The starting design was a 78-residue minibinder that lay with two helices and their connecting loop against a PilZ domain-containing protein from Sphingomonas. All structures and outcomes here come from a prediction model, and real binding may differ.

Target: MASSAEHLGKAALRSEPRQGVLLDATVKAYRAAPLAAAVIDLSTGGAMLAADTSALHKGDEIVLDAAGKQIVATVAWSNESFFGLAFHRRLDDREMSWLKRVGRA

Starting binder: MKIFRMRDGDLTITATVTDDGVEVEVESKGGKVDRDSPFLKNVEAAARMFRNGRISRKVLIELLKRVAKDLEEVEVEQ

Backbone model:
């Protein structure tokens, strides 16, 4: 089944909701000051966030603190105003529902 | 000062960003404003985070650009 893994064709990913959850969060790397960020897209395996990203680099391990949840992640990519996180574990359905509900409020 | 005008169906969302503030105005072509629009909620949340000092003006503008790109019509005034 390696062929379905090629997947993640952009079209398939775009069948997800057009608008993510905009959720106030904090990102904290070891020995660094917490960084305020907005979660703008969220999946069970990762998130896209907006922040002033000057102190974040690909490969950094961080803790994402959102809606009372602490999620360990690695910075998968960053640019001047956005960054992506790969979570070290997948979020379950209850965690996803909770985070999305808080973001909507 | 930057002005973002964004359309989500009959809903028009206007976000006006100044050096130290943001104003969000909403109107509907049909007269009934859909307050459950996920785009409106995201614009209001971004504005709230900026007013509370959580994100900078630069980050707010980039968030608004992203919301506008996801919509069918965009007007931006600089």
């Amino acid at each position: 089944m390696a062929s379905s893994a090629e997947h993640l064709g952009k079209a398939a990913l775009r069948s997800e909701p057009r608008q993510g959850v905009l959720l106030d969060a904090t990102v904290k790397a070891y020995r660094a000051a917490p960084l305020a960020a907005a979660v703008i897209d969220l999946s069970t395996g990762g998130a896209m966030l907006a922040a002033d990203t000057s102190a974040l680099h690909k490969g950094d391990e961080i803790v994402l603190d959102a809606a009372g949840k602490q999620i360990v992640a690695t910075v998968a990519w960053s640019n001047e105003s956005f960054f992506g996180l790969a979570f070290h574990r997948r979020l379950d359905d209850r965690e996803m529902s909770w985070l999305k509900r808080v973001g909507r409020a | 000062m930057k002005i973002f005008r964004m359309r989500d169906g009959d809903l028009t969302i206007t976000a006006t960003v100044t050096d130290d503030g943001v104003e969000v105005e909403v109107e509907s072509k049909g007269g009934k404003v859909d307050r459950d629009s996920p785009f409106l909620k995201n614009v209001e949340a971004a504005a709230r985070m900026f007013r509370n000092g959580r994100i900078s003006r630069k980050v707010l503008i980039e968030l608004l650009k992203r919301v506008a790109k996801d919509l069918e019509e965009v007007e931006v005034e600089q």

On the binder's first helix, Pro38 and Phe39 rested on target Gln19, Asn42 hydrogen-bonded to the target's Gly20 backbone, and Met49 lay against target Asp24 and Ala38. From the loop, binder Arg54 formed a salt bridge with target Asp24 and hydrogen bonds to Thr26 and the Ala25 backbone. On the second helix, Lys58 paired with target Glu80, while Val59, Glu62, Leu63 and Arg66 covered a largely hydrophobic target surface including Leu22, Ile40, Met48, Ala50 and Phe82.

## Variant 1

Phe39Pro/Met49Ile/Leu63Met was expected to reduce affinity, so the starting design remained the template. The model could not place this variant reliably. All three original residues had touched the target, with Leu63 sitting on its Leu22, Ala38 and Ala50. Proline and β-branched isoleucine may also have strained the first helix.

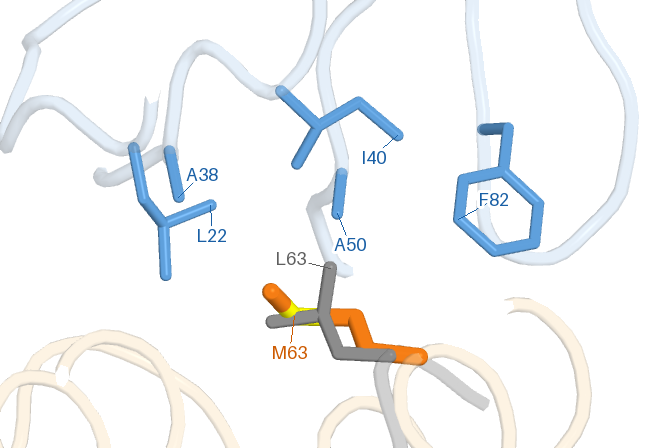
Leu63Met near target Leu22, Ala38 and Ala50, with the old side chain gray, the new one orange and target residues blue. Each close-up shows one of several predicted models, with close polar atoms joined by dashes; a bond that most other predictions lack is treated as absent in the text.

## Variant 2

For Ala46Leu/Leu63Tyr/Val67Ser, predicted affinity was much lower, and no dependable pose emerged. Binder Ala46 had only grazed target Leu22, which Leu63 also contacted. Enlarging both could have crowded that spot, while serine removed hydrophobic bulk from the second helix.

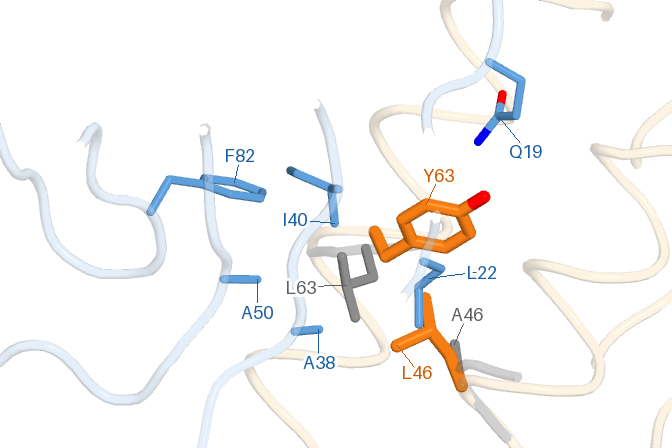
Leu63Tyr and Ala46Leu near target Leu22, Ala38 and Ala50, with the variant laid onto the earlier pose.

## Variant 3

Asn42Thr/Met49Arg/Arg54Ile had a strongly negative predicted effect. Isoleucine cannot reproduce Arg54's polar bonds to target Asp24, Ala25 and Thr26, and an arginine at binder position 49 apparently did not compensate. With the pose uncertain and Asn42 changed too, the cause could not be narrowed down.

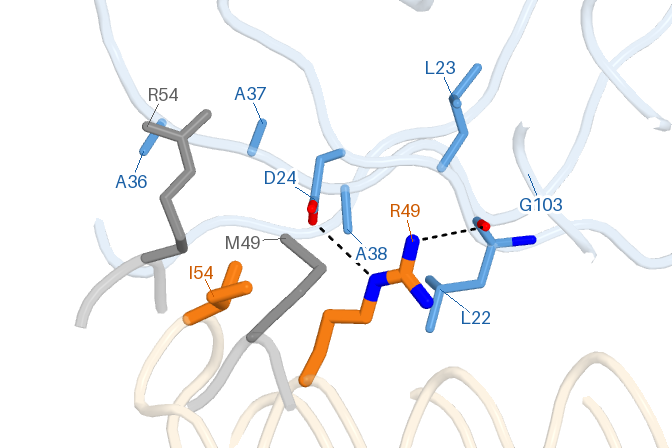
Met49Arg and Arg54Ile near target Asp24, Ala36 and Ala38.

## Variant 4

Pro38Leu/Asn42His/Ser56Arg was predicted to be very damaging, and its placement was unresolved. Binder Pro38 and Asn42 had held the first helix against the target's Gln19 to Leu22 loop, where larger side chains may fit poorly. Ser56 had made no lasting contact.

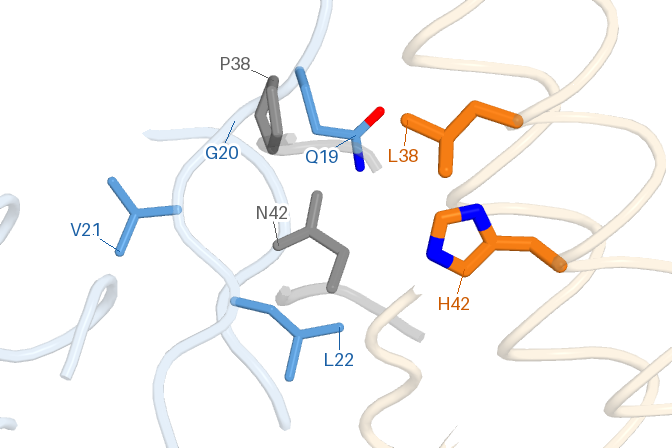
Asn42His and Pro38Leu beside target Gln19, Gly20 and Leu22, with the variant superimposed on the earlier pose.

## Variant 5

With Ala46Gly/Met49Phe/Ser56Asn, predicted binding was greatly reduced. The model settled on no clear arrangement. Glycine tends to loosen a helix, and a rigid ring may not follow the surface of target Asp24 and Ala38 as the flexible Met49 had.

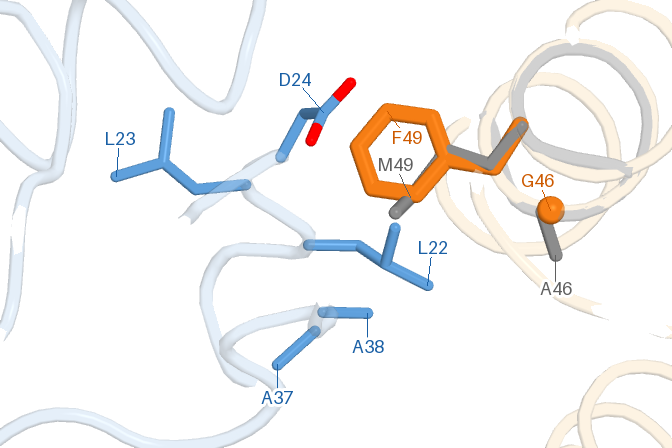
Met49Phe and Ala46Gly near target Leu22, Asp24 and Ala38, with the variant laid onto the earlier pose.

## Variant 6

Arg66Tyr/Lys69Leu/Glu72Asp was expected to enhance affinity and became the template. Binder Arg66 had lain on target Ile40 and Met48, whereas tyrosine packed on Ile40 and Phe82. An aromatic ring plausibly suits this hydrophobic patch better than a charged group. Positions 69 and 72 made no steady contact before or after, though their contribution could not be excluded.

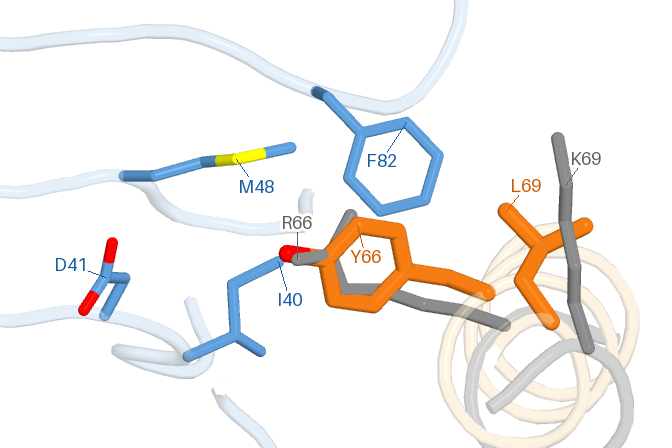
Arg66Tyr and Lys69Leu, with target Ile40, Met48 and Phe82.

## Variant 7

The predicted effect of Ala46Pro/Glu62Arg/Leu69Lys was strongly negative, with no trustworthy pose. Proline in the middle of a helix breaks its backbone hydrogen bonding, a likely problem here. Arginine also put a longer, oppositely charged side chain where binder Glu62 had met target Ser81 and Phe82.

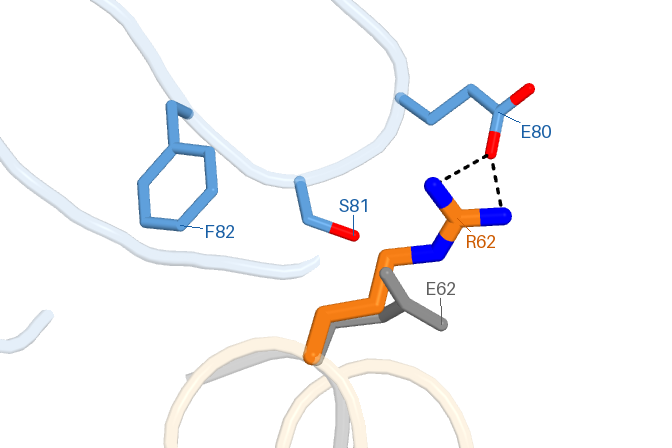
Glu62Arg beside target Glu80, Ser81 and Phe82.

## Variant 8

Asp8Val/Met49Leu/Glu62Asp gave lower predicted affinity. The binder shifted on the target, and Leu49 kept methionine's contact with target Asp24 but lost Ala38. Binder Asp62 added a hydrogen bond to target Ser81, while position 8 stayed out of the interface. Poorer packing at 49 may have outweighed the new bond.

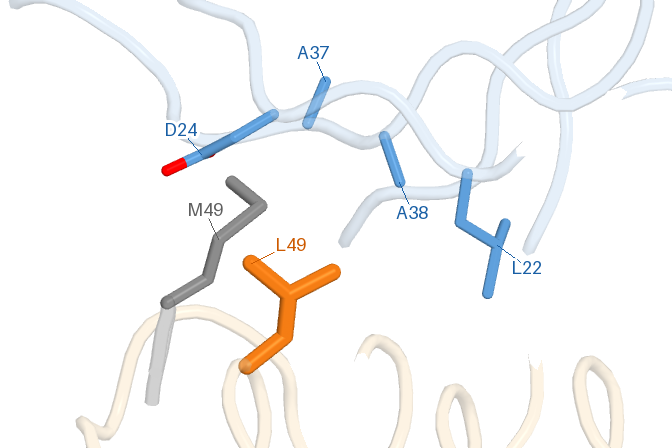
Met49Leu near target Leu22, Asp24 and Ala38.

## Variant 9

Asn42Arg/Ser56Tyr/Tyr66Val was expected to reduce affinity sharply. Its position on the target was uncertain, but valine is probably too short to span target Ile40 and Phe82 as tyrosine had. Arginine also added bulk and charge where binder Asn42 had rested on target Leu22.

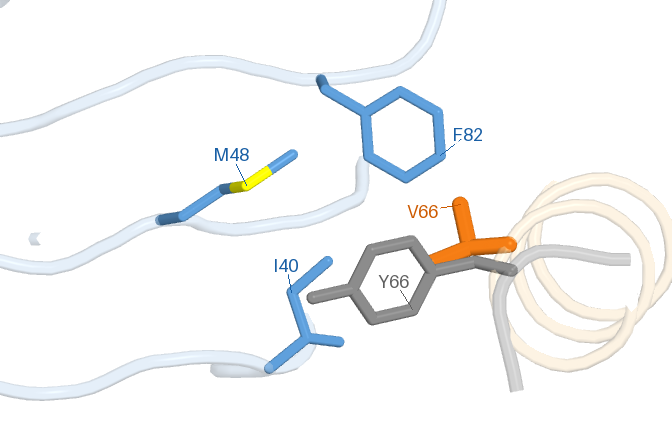
Tyr66Val with target Ile40, Met48 and Phe82.

## Variant 10

Predicted binding fell steeply with Lys41Met/Leu63His/Tyr66Phe, and the model found no convincing fit. Methionine could not supply the hydrogen bond that Lys41 made to the target's Arg104 backbone in this template. Histidine put a polar ring where Leu63 had packed on target Leu22. The result therefore said little about whether Tyr66 needed its hydroxyl.

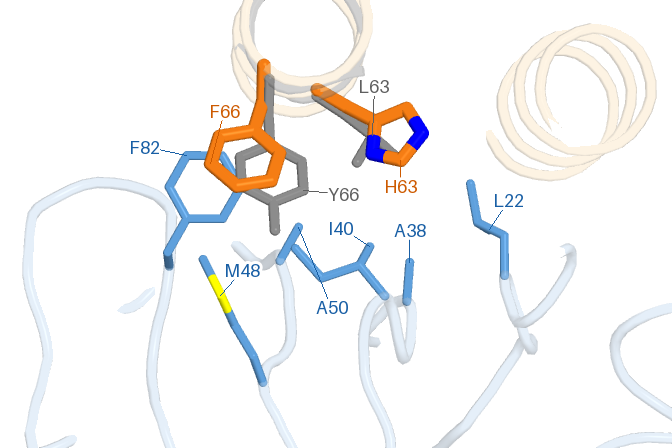
Tyr66Phe and Leu63His near target Leu22, Ile40 and Phe82, with the variant overlaid on the earlier pose.

## Variant 11

Met49Lys alone was predicted to be highly damaging, leaving no reliable pose. Lysine is about as long as methionine and might seem a natural partner for target Asp24. However, Met49 also packed on target Ala38, and Asp24 was already paired with binder Arg54. The site seemed to need methionine's particular shape and neutrality, since the uncharged replacements had also appeared only in variants with lower predicted affinity.

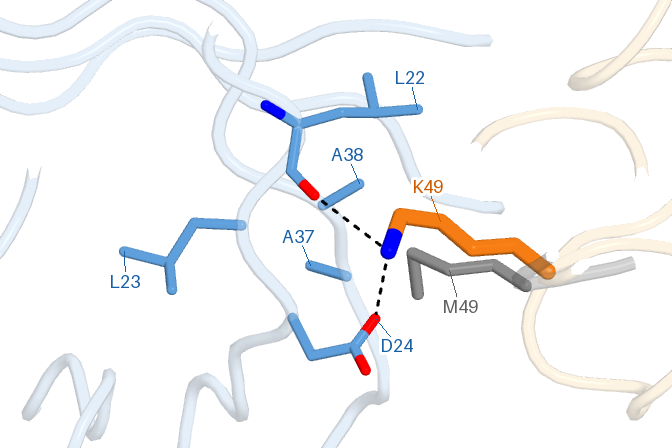
Met49Lys near target Asp24, Ala37 and Ala38.

## Variant 12

With the single mutation Ala46Phe, predicted affinity was far lower. The ring packed on target Leu22, which alanine had merely brushed, but binder Asn42 lost its contact with Leu22 and Arg54 lost its hydrogen bond to target Thr26. The extra bulk probably disturbed how the binder sat, so a new contact came at the cost of existing ones.

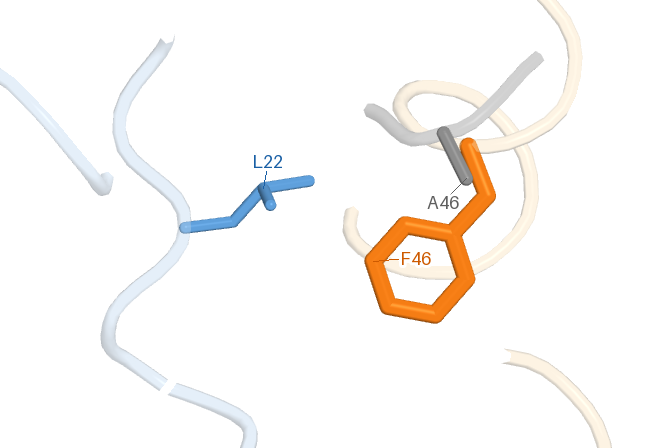
Ala46Phe beside target Leu22.

## Variant 13

Lys41Arg/Ala45Lys/Glu62Gln reduced predicted binding. Arg41 kept the hydrogen bond to the target's Arg104 backbone, and Gln62 still lay on target Ser81 and Phe82. Lys45 retained alanine's packing on target Leu22 and added hydrogen bonds to the backbone of Leu22 and Gly103. Binder Asp70 even gained a salt bridge with target Arg18. These contacts did not explain the decline.

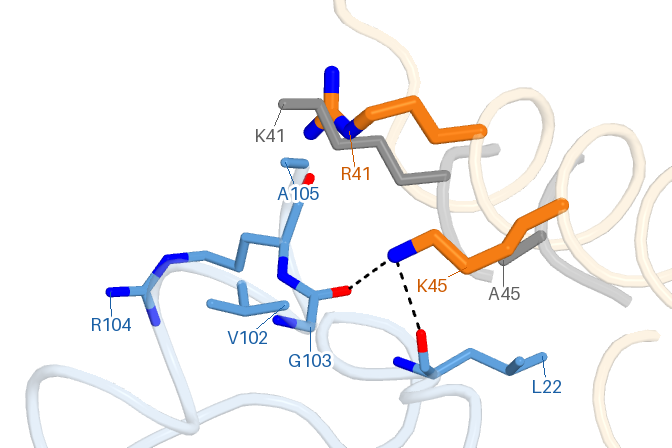
Ala45Lys and Lys41Arg with target Leu22, Gly103 and Arg104.

## Variant 14

The predicted effect of Asn42Ile/Met49Arg/Arg54Met was severely negative, and the complex was poorly defined. As in variant 3, binder position 49 gained a charge while position 54 lost one. Methionine could mimic arginine's packing on target Ala36, but not its salt bridge or hydrogen bonds.

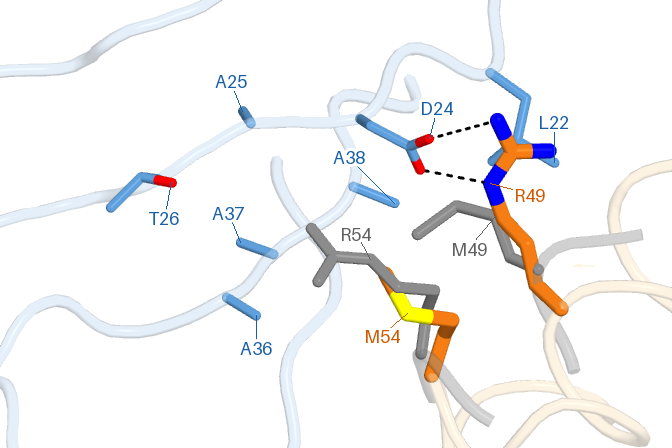
Met49Arg and Arg54Met near target Asp24, Thr26, Ala36 and Ala38.

## Variant 15

Phe39Leu/Arg54Lys/Val59Ala was expected to weaken binding greatly. No firm pose was obtained. Lysine preserved the charge but lacks the branched guanidinium group that probably let Arg54 bridge target Asp24, Ala25 and Thr26. Alanine at 59 may also have left a gap over target Ala50 and Ala51. Phe39 had no stable contact in this template.

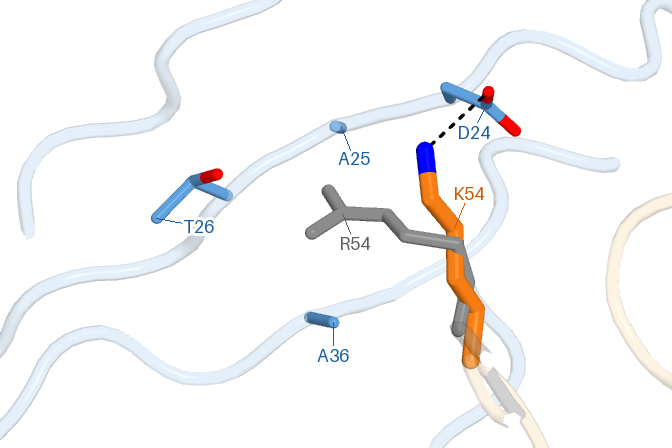
Arg54Lys with target Asp24, Ala25, Thr26 and Ala36.

## Variant 16

For Ile55Leu/Glu62Asp/Val67Ile, predicted affinity was much higher, and this became the template. The shorter Asp62 hydrogen-bonded to target Ser81 while still packing on Ser81 and Phe82. Leu55 now lightly touched target Ala38 and Ala50, and Ile67 grazed target Leu22, where neither predecessor had made steady contact. Elsewhere, binder Leu63 reached target Ile40 and Asp70 formed a salt bridge with target Arg18.

Glu62Asp had made the same hydrogen bond in variant 8, where predicted affinity fell, so that bond did not guarantee a gain. Small adjustments to the hydrophobic face may have helped it sit more snugly.

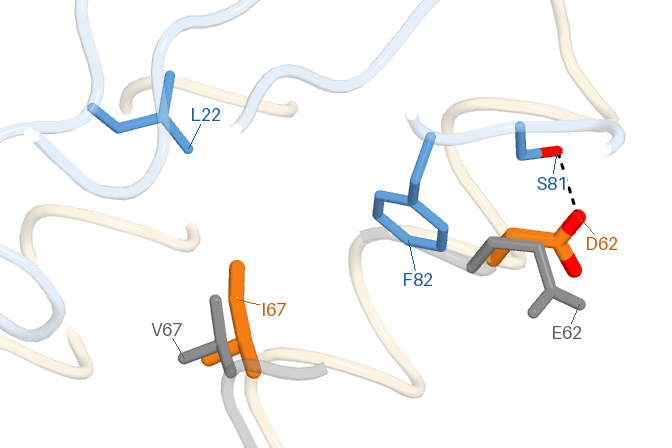
Glu62Asp and Val67Ile with target Leu22, Ser81 and Phe82.

## Variant 17

Ser37Asn was predicted to be advantageous and was kept. Neither side chain made steady contact with the target, so the contacts offered no explanation. The position lies just before the binder's first helix, and asparagine may have influenced how that helix begins.

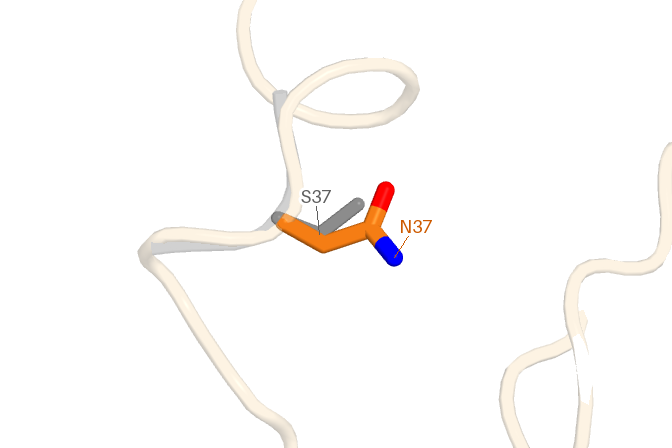
Ser37Asn, with the old binder laid onto the new pose and no target residue close enough to draw.

## The final design

Variant 17 was the best design overall, with a confidently modelled interface and much higher predicted affinity than the start. It carried Ser37Asn/Ile55Leu/Glu62Asp/Arg66Tyr/Val67Ile/Lys69Leu/Glu72Asp.

Final binder: MKIFRMRDGDLTITATVTDDGVEVEVESKGGKVDRDNPFLKNVEAAARMFRNGRLSRKVLIDLLKYIALDLDEVEVEQ

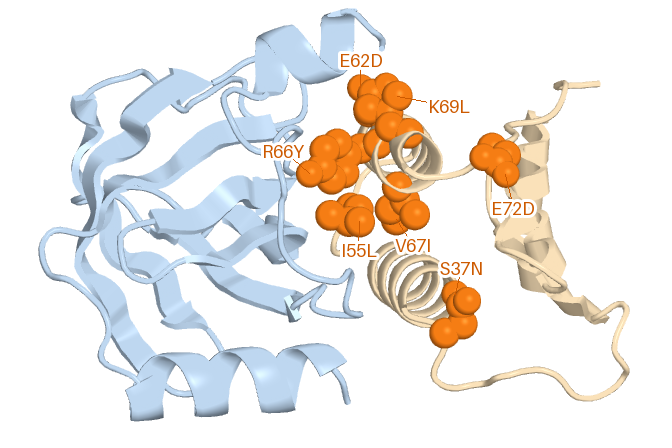
The final complex, with the target pale blue, the binder pale orange and side chains that differ from the start as orange spheres.

The predictions favored a close hydrophobic fit bordered by polar bonds. On the binder's second helix, that meant Val59 over target Ala50 and Ala51, Leu63 on Leu22, Ile40 and Ala50, and aromatic Tyr66 against Leu8, Ile40, Met48 and Phe82. Leu55 and Ile67 lined the edges, and flexible, uncharged Met49 covered target Asp24 and Ala38.

The favored polar residues were binder Arg54 for target Asp24, Ala25 and Thr26, Lys58 for target Glu80, and a short aspartate at 62 for target Ser81. On the first helix, Lys41 bonded to the target's Arg104 backbone and Asn42 to the backbone of Val21 and Leu22, while Pro38 and Phe39 rested near target Arg18.

The clearest things to avoid, according to the predictions, were lysine at binder position 49 and a bulky ring at 46, each tested alone. Replacing Asn42, Arg54 or Leu63, or putting proline or glycine within the first helix, also accompanied lower predicted affinity, though always alongside other mutations.